# Minibinder variants against a bacterial nucleoside 2-deoxyribosyltransferase

Target sequence: MKIYVASSWRNTIQPKIVALLRDQDYEVYDFKNPKPGNTGFHWSEIDPNWKQWTPDQFKMNLKHEIALNSFYSDMRALEDCNVCVLVLPCGRSAHLEAGWAIGAGKPTIIFLQDNIEPELMYLMAMFICTDTQDLLSKLAELKNDIRRCRVCGCTDDNACLGGCYWVEEDLCSKCVSVSERDDD

Starting binder, 67 residues: MSVQEIEDFFYNGFARAGSREAKIAVARDALERIRAGLRAPGITPRERKRLKYLRYVAKRELYFLKE

This is the structural model for those sequences.
């Protein structure tokens, strides 16, 4: 099960959550370390004076190759995930990612341990978890709901190229002619 | 059953349900119809996206009511 972890750079809980989920053998996207040897996106890679940008300079610098490549990396991981976990506290970008995942029909969990100002729109989340045991329990439930083809590994969320439908609980239409029973 | 018919079943059934138990029953029935719809031959990418979102809403409401 692929998990997209949305949070902020300053969140000290996020690294612990990423480690916890990986210990449970989940595939986790961490925007701080999107792949080996990559320490995430920093505006200073474009311009060391980024904090002084005007709105027009910010708008122009969003077209920079470094910004676009980092954005596409995060968006690909978000599009490919089965579950989004929003680890509070976090900033506006993580909230946009969670909102996109919800709109795409991806189960989205808010993980909240700190006291925060109340937010009505957090009702959009499928779960709000306030401890790590509840988080793991809800993720296990979501994992058990995933139907997967035993031949090609397609799911309700990731169909075969050209589309497919289920012919058995764990067999898609594209794999019927290749498929034999597992005990064959 | 079309995607539109499944959506109408859920939203109208949920809105008309007079009790917590009736709302739970509507959500469970909707989830079975969604599961069948996701299996339908020739389901389009757009229809799949609509059903995935409806599944999200129905599951969220079901979990909320059971808590």
């Amino acid at each position: 099960m692929k998990i997209y972890v949305a949070s902020s750079w300053r969140n000290t809980i996020q690294p612990k959550i990423v480690a916890l989920l990986r210990d449970q053998d989940y595939e986790v996207y961490d925007f701080k370390n999107p792949k080996p040897g990559n320490t995430g996106f920093h505006w200073s890679e474009i311009d060391p004076n980024w904090k002084q940008w005007t709105p027009d300079q910010f708008k122009m610098n969003l077209k920079h190759e470094i910004a676009l490549n980092s954005f596409y990396s995060d968006m690909r991981a978000l599009e490919d995930c089965n579950v989004c976990v929003l680890v509070l506290p976090c900033g506006r970008s993580a909230h946009l990612e969670a909102g996109w995942a919800i709109g795409a029909g991806k189960p989205t969990i808010i993980f909240l341990q700190d006291n925060i100002e109340p937010e009505l729109m957090y009702l959009m989340a499928m779960f709000i978890c306030t401890d790590t045991q509840d988080l793991l329990s809800k993720l296990a439930e979501l994992k058990n709901d995933i139907r997967r083809c035993r031949v090609c590994g397609c799911t309700d969320d990731n169909a075969c190229l050209g589309g497919c439908y289920w012919v058995e609980e764990d067999l898609c239409s594209k794999c019927v002619s290749v498929s034999e029973r597992d005990d064959d | 059953m079309s995607v539109q018919e499944i959506e109408d079943f859920f939203y109208n059934g949920f809105a008309r349900a007079g009790s917590r138990e009736a709302k739970i029953a509507v959500a469970r029935d909707a989830l079975e119809r969604i599961r069948a719809g996701l299996r339908a031959p020739g389901i389009t990418p757009r229809e799949r996206k609509r059903l995935k979102y409806l599944r999200y809403v129905a599951k969220r409401e079901l979990y909320f009511l059971k808590e």

The site on this nucleoside 2-deoxyribosyltransferase has two parts. One combines nonpolar side chains with exposed backbone, around target residues Ile102 to Pro107 and Met124 to Phe127, and is bordered by Glu141 and Asp145. The other is a loop carrying Asp156, Asp157 and Trp166, with Arg147 nearby. The starting binder lays helix 3 across the first part, while helix 2 approaches the loop. All structures and binding outcomes here are computed predictions, not measurements.

Each design is made from, and compared with, the best so far, called the current lead.

Design 1. Phe64→Arg ranks better than the starting binder. On binder helix 3, Phe64 has no lasting contact with the target, whereas arginine rests against target Leu123 and hydrogen-bonds to the backbone of Leu123 and Ala125. Its long side chain ends in hydrogen-bond donors, which probably suit the exposed carbonyls there. Binder Arg60 also gains a bond to the backbone of target Met124. This becomes the current lead.

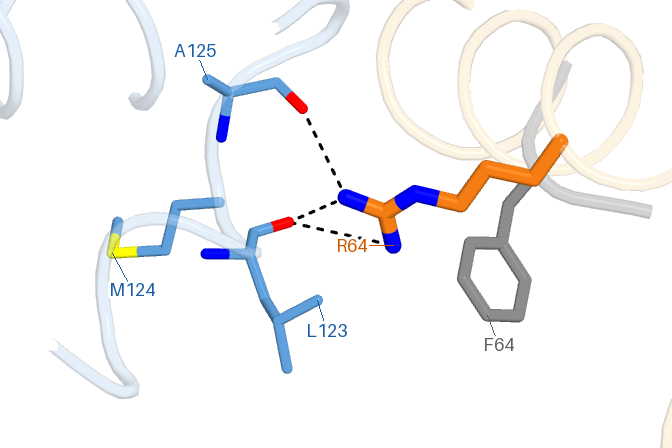
Phe64→Arg beside target Leu123, Met124 and Ala125, with the old side chain in gray, the new one in orange and target residues in blue. Each close-up shows one of several predicted models, with close polar atoms joined by dashes; the description keeps to bonds found in a majority of the models.

Design 2. Arg64→Ser ranks far worse. Both backbone hydrogen bonds disappear, as does the packing against target Leu123. Serine can donate a hydrogen bond but is presumably too short to reach, so polarity alone does not seem to be enough here.

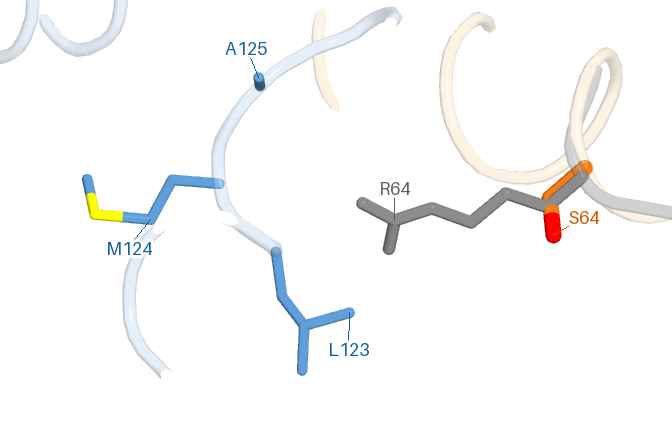
Arg64→Ser, with target Leu123, Met124 and Ala125.

Design 3. Gln4→Glu leaves the ranking about the same. The position is on binder helix 1, and neither side chain keeps a contact with the target, so the added negative charge has no evident partner. The current lead retains Gln4.

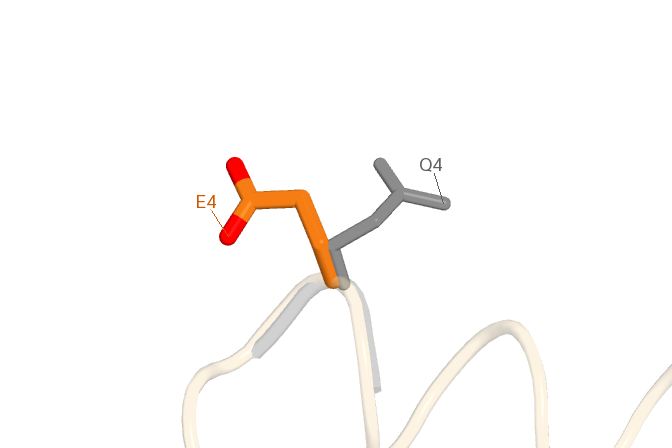
Gln4→Glu, with no target residue near enough to draw.

Design 4. Pro45→Asp makes little difference and is not kept. Neither residue engages the target from this spot at the start of binder helix 3. Binder Lys52 picks up a contact with target Asp156, with no evident benefit.

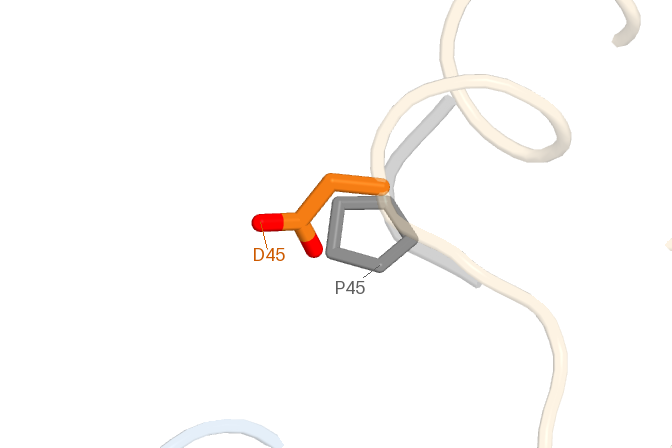
Pro45→Asp, with no target residue within drawing range.

Design 5. With Arg39→Ile, the design ranks about level with the current lead. On binder helix 2, Arg39 lies against target Trp166 but is also near the like charge of target Arg147. Isoleucine removes that pairing and touches both Trp166 and Glu168, while binder Lys52 loses its salt bridge to target Asp157. The gains and losses may cancel, and Arg39 stays.

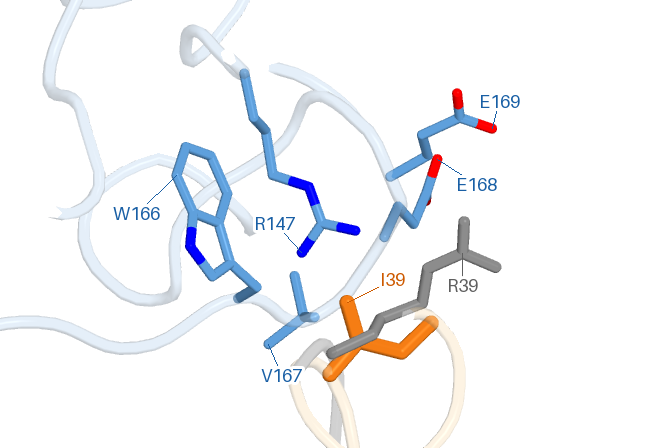
Arg39→Ile among target Arg147, Trp166 and Glu168.

Design 6. Tyr63→Leu is expected to hurt. The tyrosine, on binder helix 3, covers target Met126, Phe127 and Glu141 and hydrogen-bonds to Glu141. Leucine keeps the two nonpolar contacts but loses the glutamate entirely. The position appears to favor a ring that spans the nonpolar patch and brings a hydroxyl to its acidic edge.

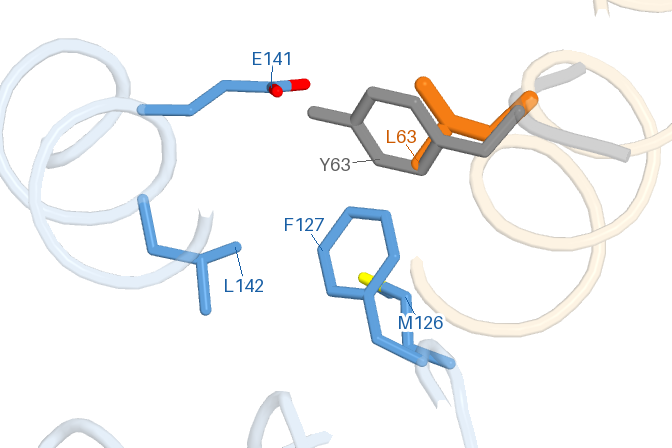
Tyr63→Leu, with target Met126, Phe127, Glu141 and Leu142.

Design 7. Lys52→Arg + Arg64→Leu, both on binder helix 3, ranks worse. Arg52 preserves the salt bridge to target Asp157 and adds packing and a backbone hydrogen bond with that residue. Leu64, however, makes none of the arginine's contacts with target Leu123 and Ala125, and binder Arg60 loses its bond to target Met124. Design 2 makes position 64 the likelier cause, although neither change is tested alone.

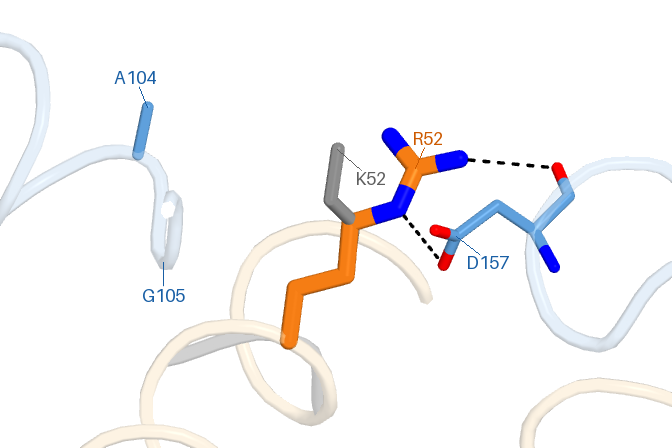
Lys52→Arg near target Ala104, Gly105 and Asp157, with the old binder overlaid on the new pose.

Design 8. Arg48→Leu + Arg64→Ile also ranks worse. These helix 3 changes remove hydrogen bonds to the target backbone in two places: from Arg48 to Cys164, and from Arg64 to Leu123 and Ala125. Neither nonpolar replacement can donate such a bond or finds a stable contact. New contacts from binder Arg35 and Arg39 apparently do not compensate, and the cost cannot be divided between the two changes.

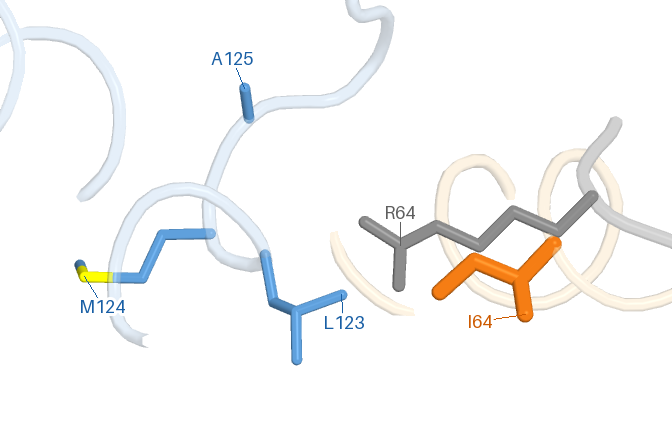
Arg64→Ile next to target Leu123, Met124 and Ala125.

Design 9. Ile43→Tyr + Pro45→Asp is expected to help. Ile43, in the binder loop before helix 3, only grazes target Tyr165, and neither new residue holds a target contact. Elsewhere, binder Arg39 gains a salt bridge to target Asp156 and a hydrogen bond to the Thr155 backbone, while binder Lys52 and Lys59 lose salt bridges. Since Pro45→Asp alone is neutral, Tyr43 probably matters, by itself or with Asp45, though direct contacts do not explain how. Both changes pass into the current lead.

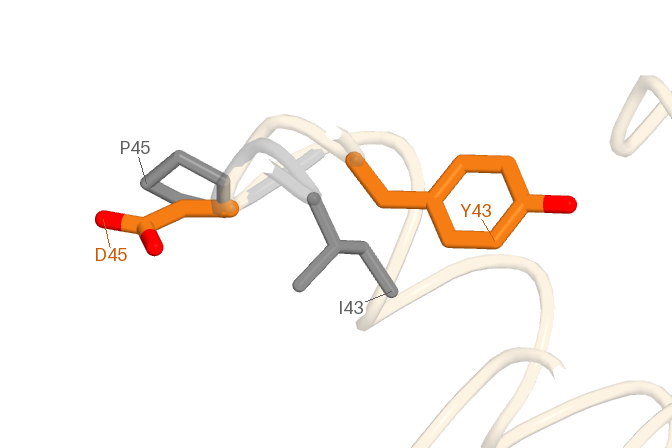
Ile43→Tyr + Pro45→Asp, with the old binder overlaid on the new pose and no target residue close enough to show.

Design 10. Arg55→Pro ranks far worse. Arg55 forms a salt bridge from binder helix 3 to target Asp157. The variant cannot be placed reliably on the target, so its contacts are unknown. Proline removes the charge and lacks the backbone NH that a mid-helix residue needs, so it may also distort the main binding helix.

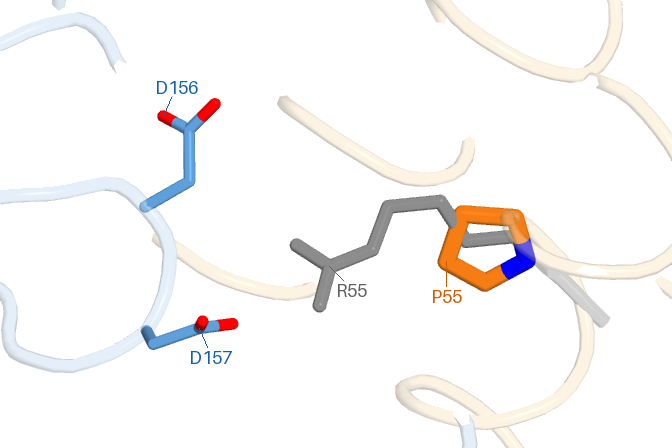
Arg55→Pro near target Asp156 and Asp157, with the variant overlaid on the earlier design's pose.

Design 11. The pair Arg35→Ser + Ala40→Phe ranks better. On binder helix 2, Arg35 forms a salt bridge with target Asp156 but sits close to the positive target Arg147. The small, neutral serine hydrogen-bonds to Asp156 and Trp166. Binder Leu38, Arg39 and Pro41 gain packing against target Asp156, Thr155 and Gly163 respectively, suggesting a closer fit to the loop. Binder loop position 40 has no persistent contact before or after, but an indirect role cannot be excluded. The current lead takes both changes.

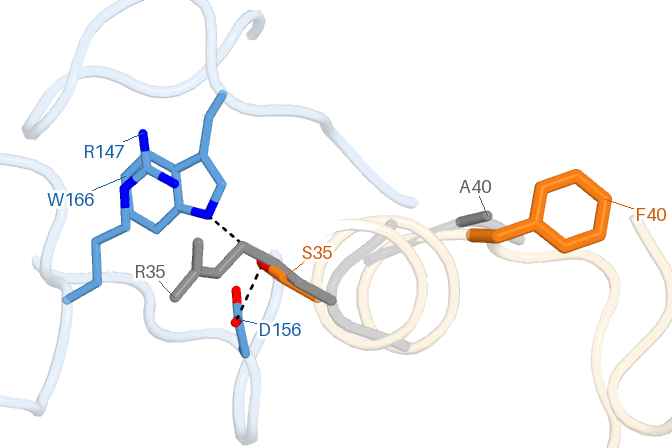
Arg35→Ser + Ala40→Phe, with target Arg147, Asp156 and Trp166.

Design 12. Leu38→Ala is expected to hurt greatly. Leucine on binder helix 2 presses against target Asp156, whereas alanine only brushes Asp156 and Trp166. Its neighbors suffer too: binder Ser35 loses its bond to Trp166, and Arg39 its packing against target Thr155 and Asp156. The bulk of leucine probably helps seat this whole stretch of helix.

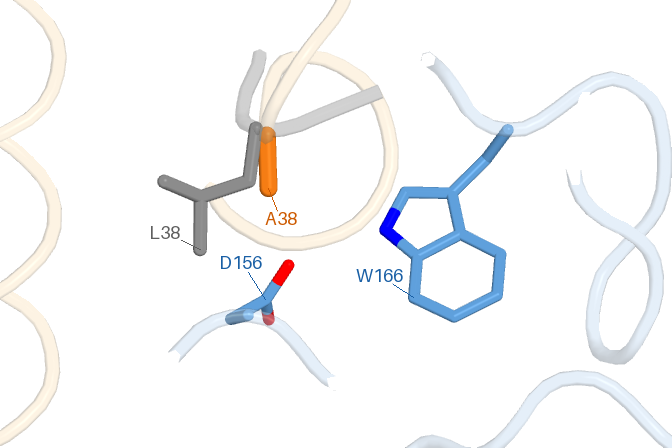
Leu38→Ala beside target Asp156 and Trp166, with the old binder superposed on the new pose.

Design 13. Tyr56→Thr ranks worse. From the middle of binder helix 3, tyrosine contacts target Ile102, Gly105, Lys106, Pro107 and Met126, and hydrogen-bonds to the backbone of Met124 and Met126. Threonine reaches only Gly105 and Lys106. It also has a hydroxyl, but seemingly on too short a side chain to bridge the two target segments.

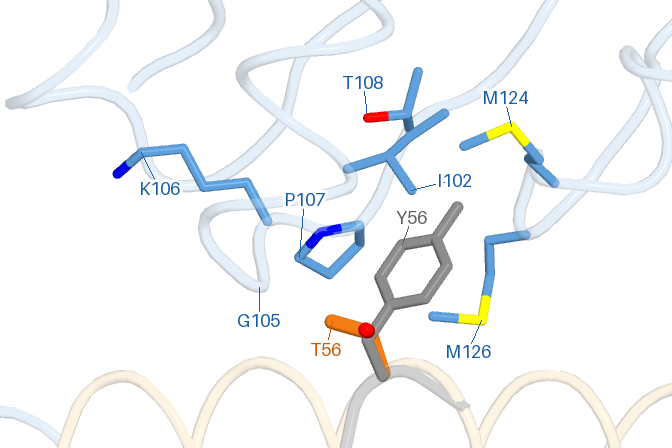
Tyr56→Thr among target Ile102, Gly105, Lys106, Pro107, Met124 and Met126.

Design 14. With Ser35→Glu + Pro41→Tyr, the design ranks far worse. Glu35 trades the serine's hydrogen bonds to target Asp156 and Trp166 for a salt bridge with Arg147. In the binder loop, Tyr41 touches target Tyr165, whereas proline lies against Gly162 and Gly163. Binder Leu38 loses its contact with target Asp156, and Arg39 its contacts with Thr155. The larger side chains may displace helix 2, and Asp156 may repel the glutamate, but the two changes are not separated.

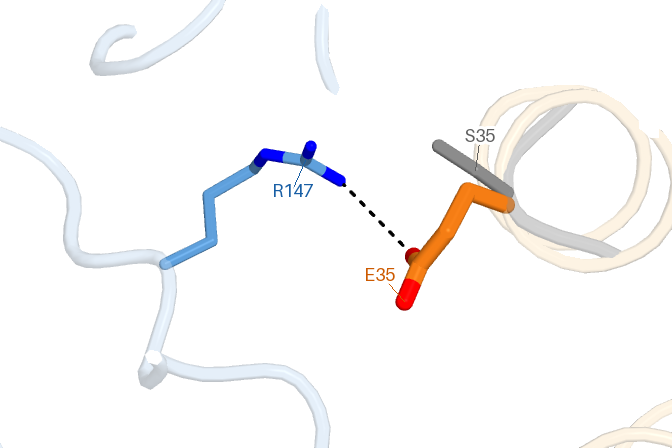
Ser35→Glu and target Arg147, with the old binder superposed on the new pose.

Design 15. Arg28→Lys has essentially no effect on the ranking. The change keeps the positive charge at a position on binder helix 2 where neither residue engages the target. Arg28 remains.

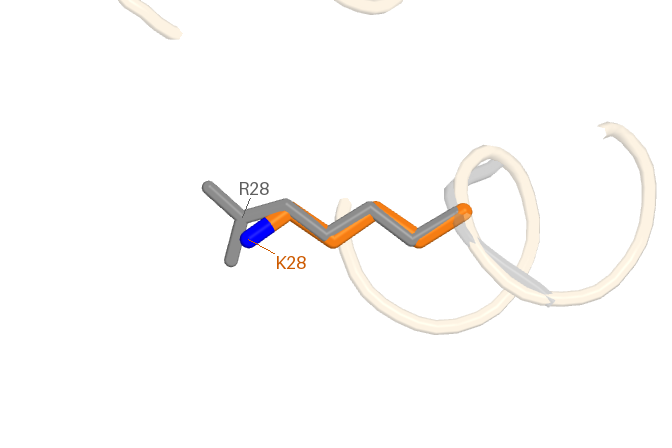
Arg28→Lys, with no target residue near enough to appear.

Design 16. Tyr56→Met + Glu67→Val is expected to hurt. Methionine touches target Ile102 and Gly105 but gives up the tyrosine's other packing and both backbone hydrogen bonds. At the binder's C-terminus, valine loses only a glancing contact with target Lys138. Read alongside design 13, this points to position 56, though a contribution from Val67 is possible.

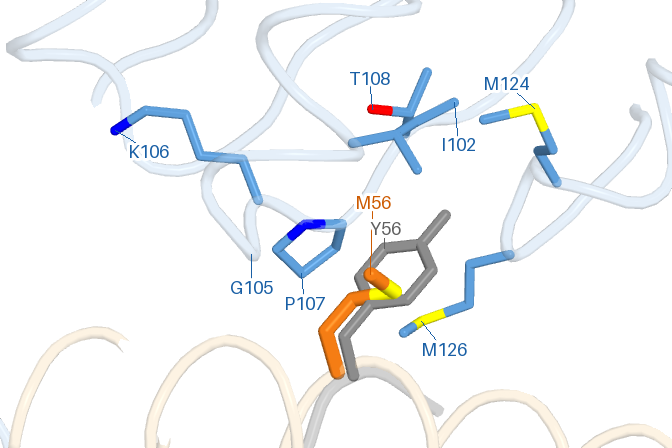
Tyr56→Met, with target Ile102, Gly105, Lys106, Pro107, Met124 and Met126.

Design 17. Arg64→Phe, which restores the starting residue, ranks worse. The hydrogen bonds to the backbone of target Leu123 and Ala125 vanish, and the ring finds no lasting contact in their place. The preference seen in design 1 therefore persists after the changes around helix 2 and the binder loop.

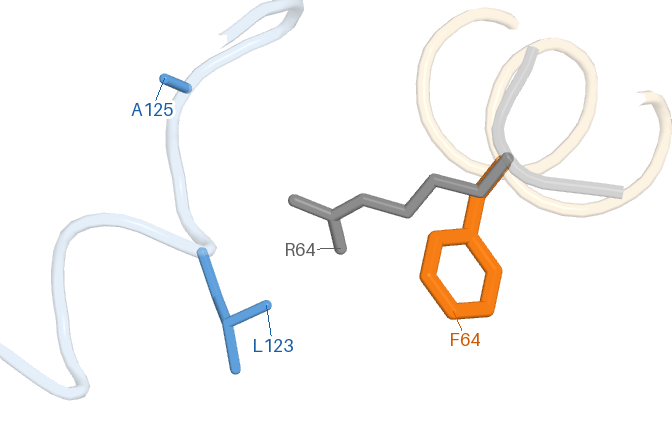
Arg64→Phe beside target Leu123 and Ala125.

The best overall is design 11, which carries Arg35→Ser + Ala40→Phe + Ile43→Tyr + Pro45→Asp + Phe64→Arg. It ranks far better than the starting binder, and its interface is predicted with confidence.

Final sequence: MSVQEIEDFFYNGFARAGSREAKIAVARDALERISAGLRFPGYTDRERKRLKYLRYVAKRELYRLKE

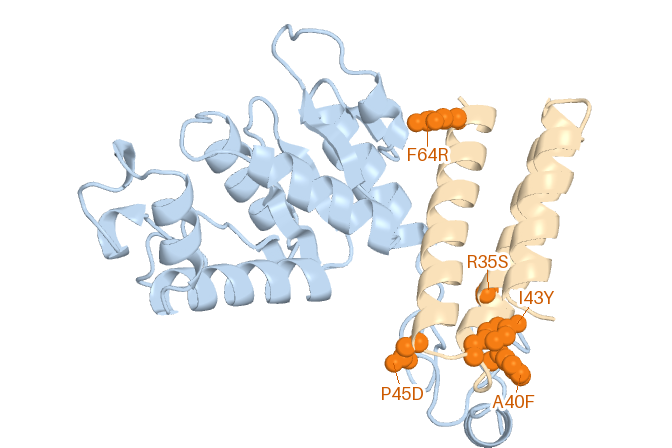
The whole final complex, with the target in pale blue, the binder in pale orange and side chains that differ from the start as orange spheres.

On binder helix 3, the predictions favor long side chains that both pack and hydrogen-bond. Tyr56 and Arg64 reach the target backbone between Leu123 and Met126, Arg60 joins them, and Tyr63 spans target Met126 and Phe127 to reach an acidic neighbor. Arg55 supplies a positive charge for target Asp157.

Against the target loop, they favor a small polar residue at binder position 35 and the bulk of leucine at 38, with Arg39 and Pro41 lying along the loop. Phe40, Tyr43 and Asp45 belong to the best design but make no stable target contact, so any benefit from them is probably indirect.

The predictions argue against short or purely nonpolar side chains at binder positions 56, 63 and 64, proline in the middle of helix 3, alanine at 38, and glutamate at 35 combined with tyrosine at 41.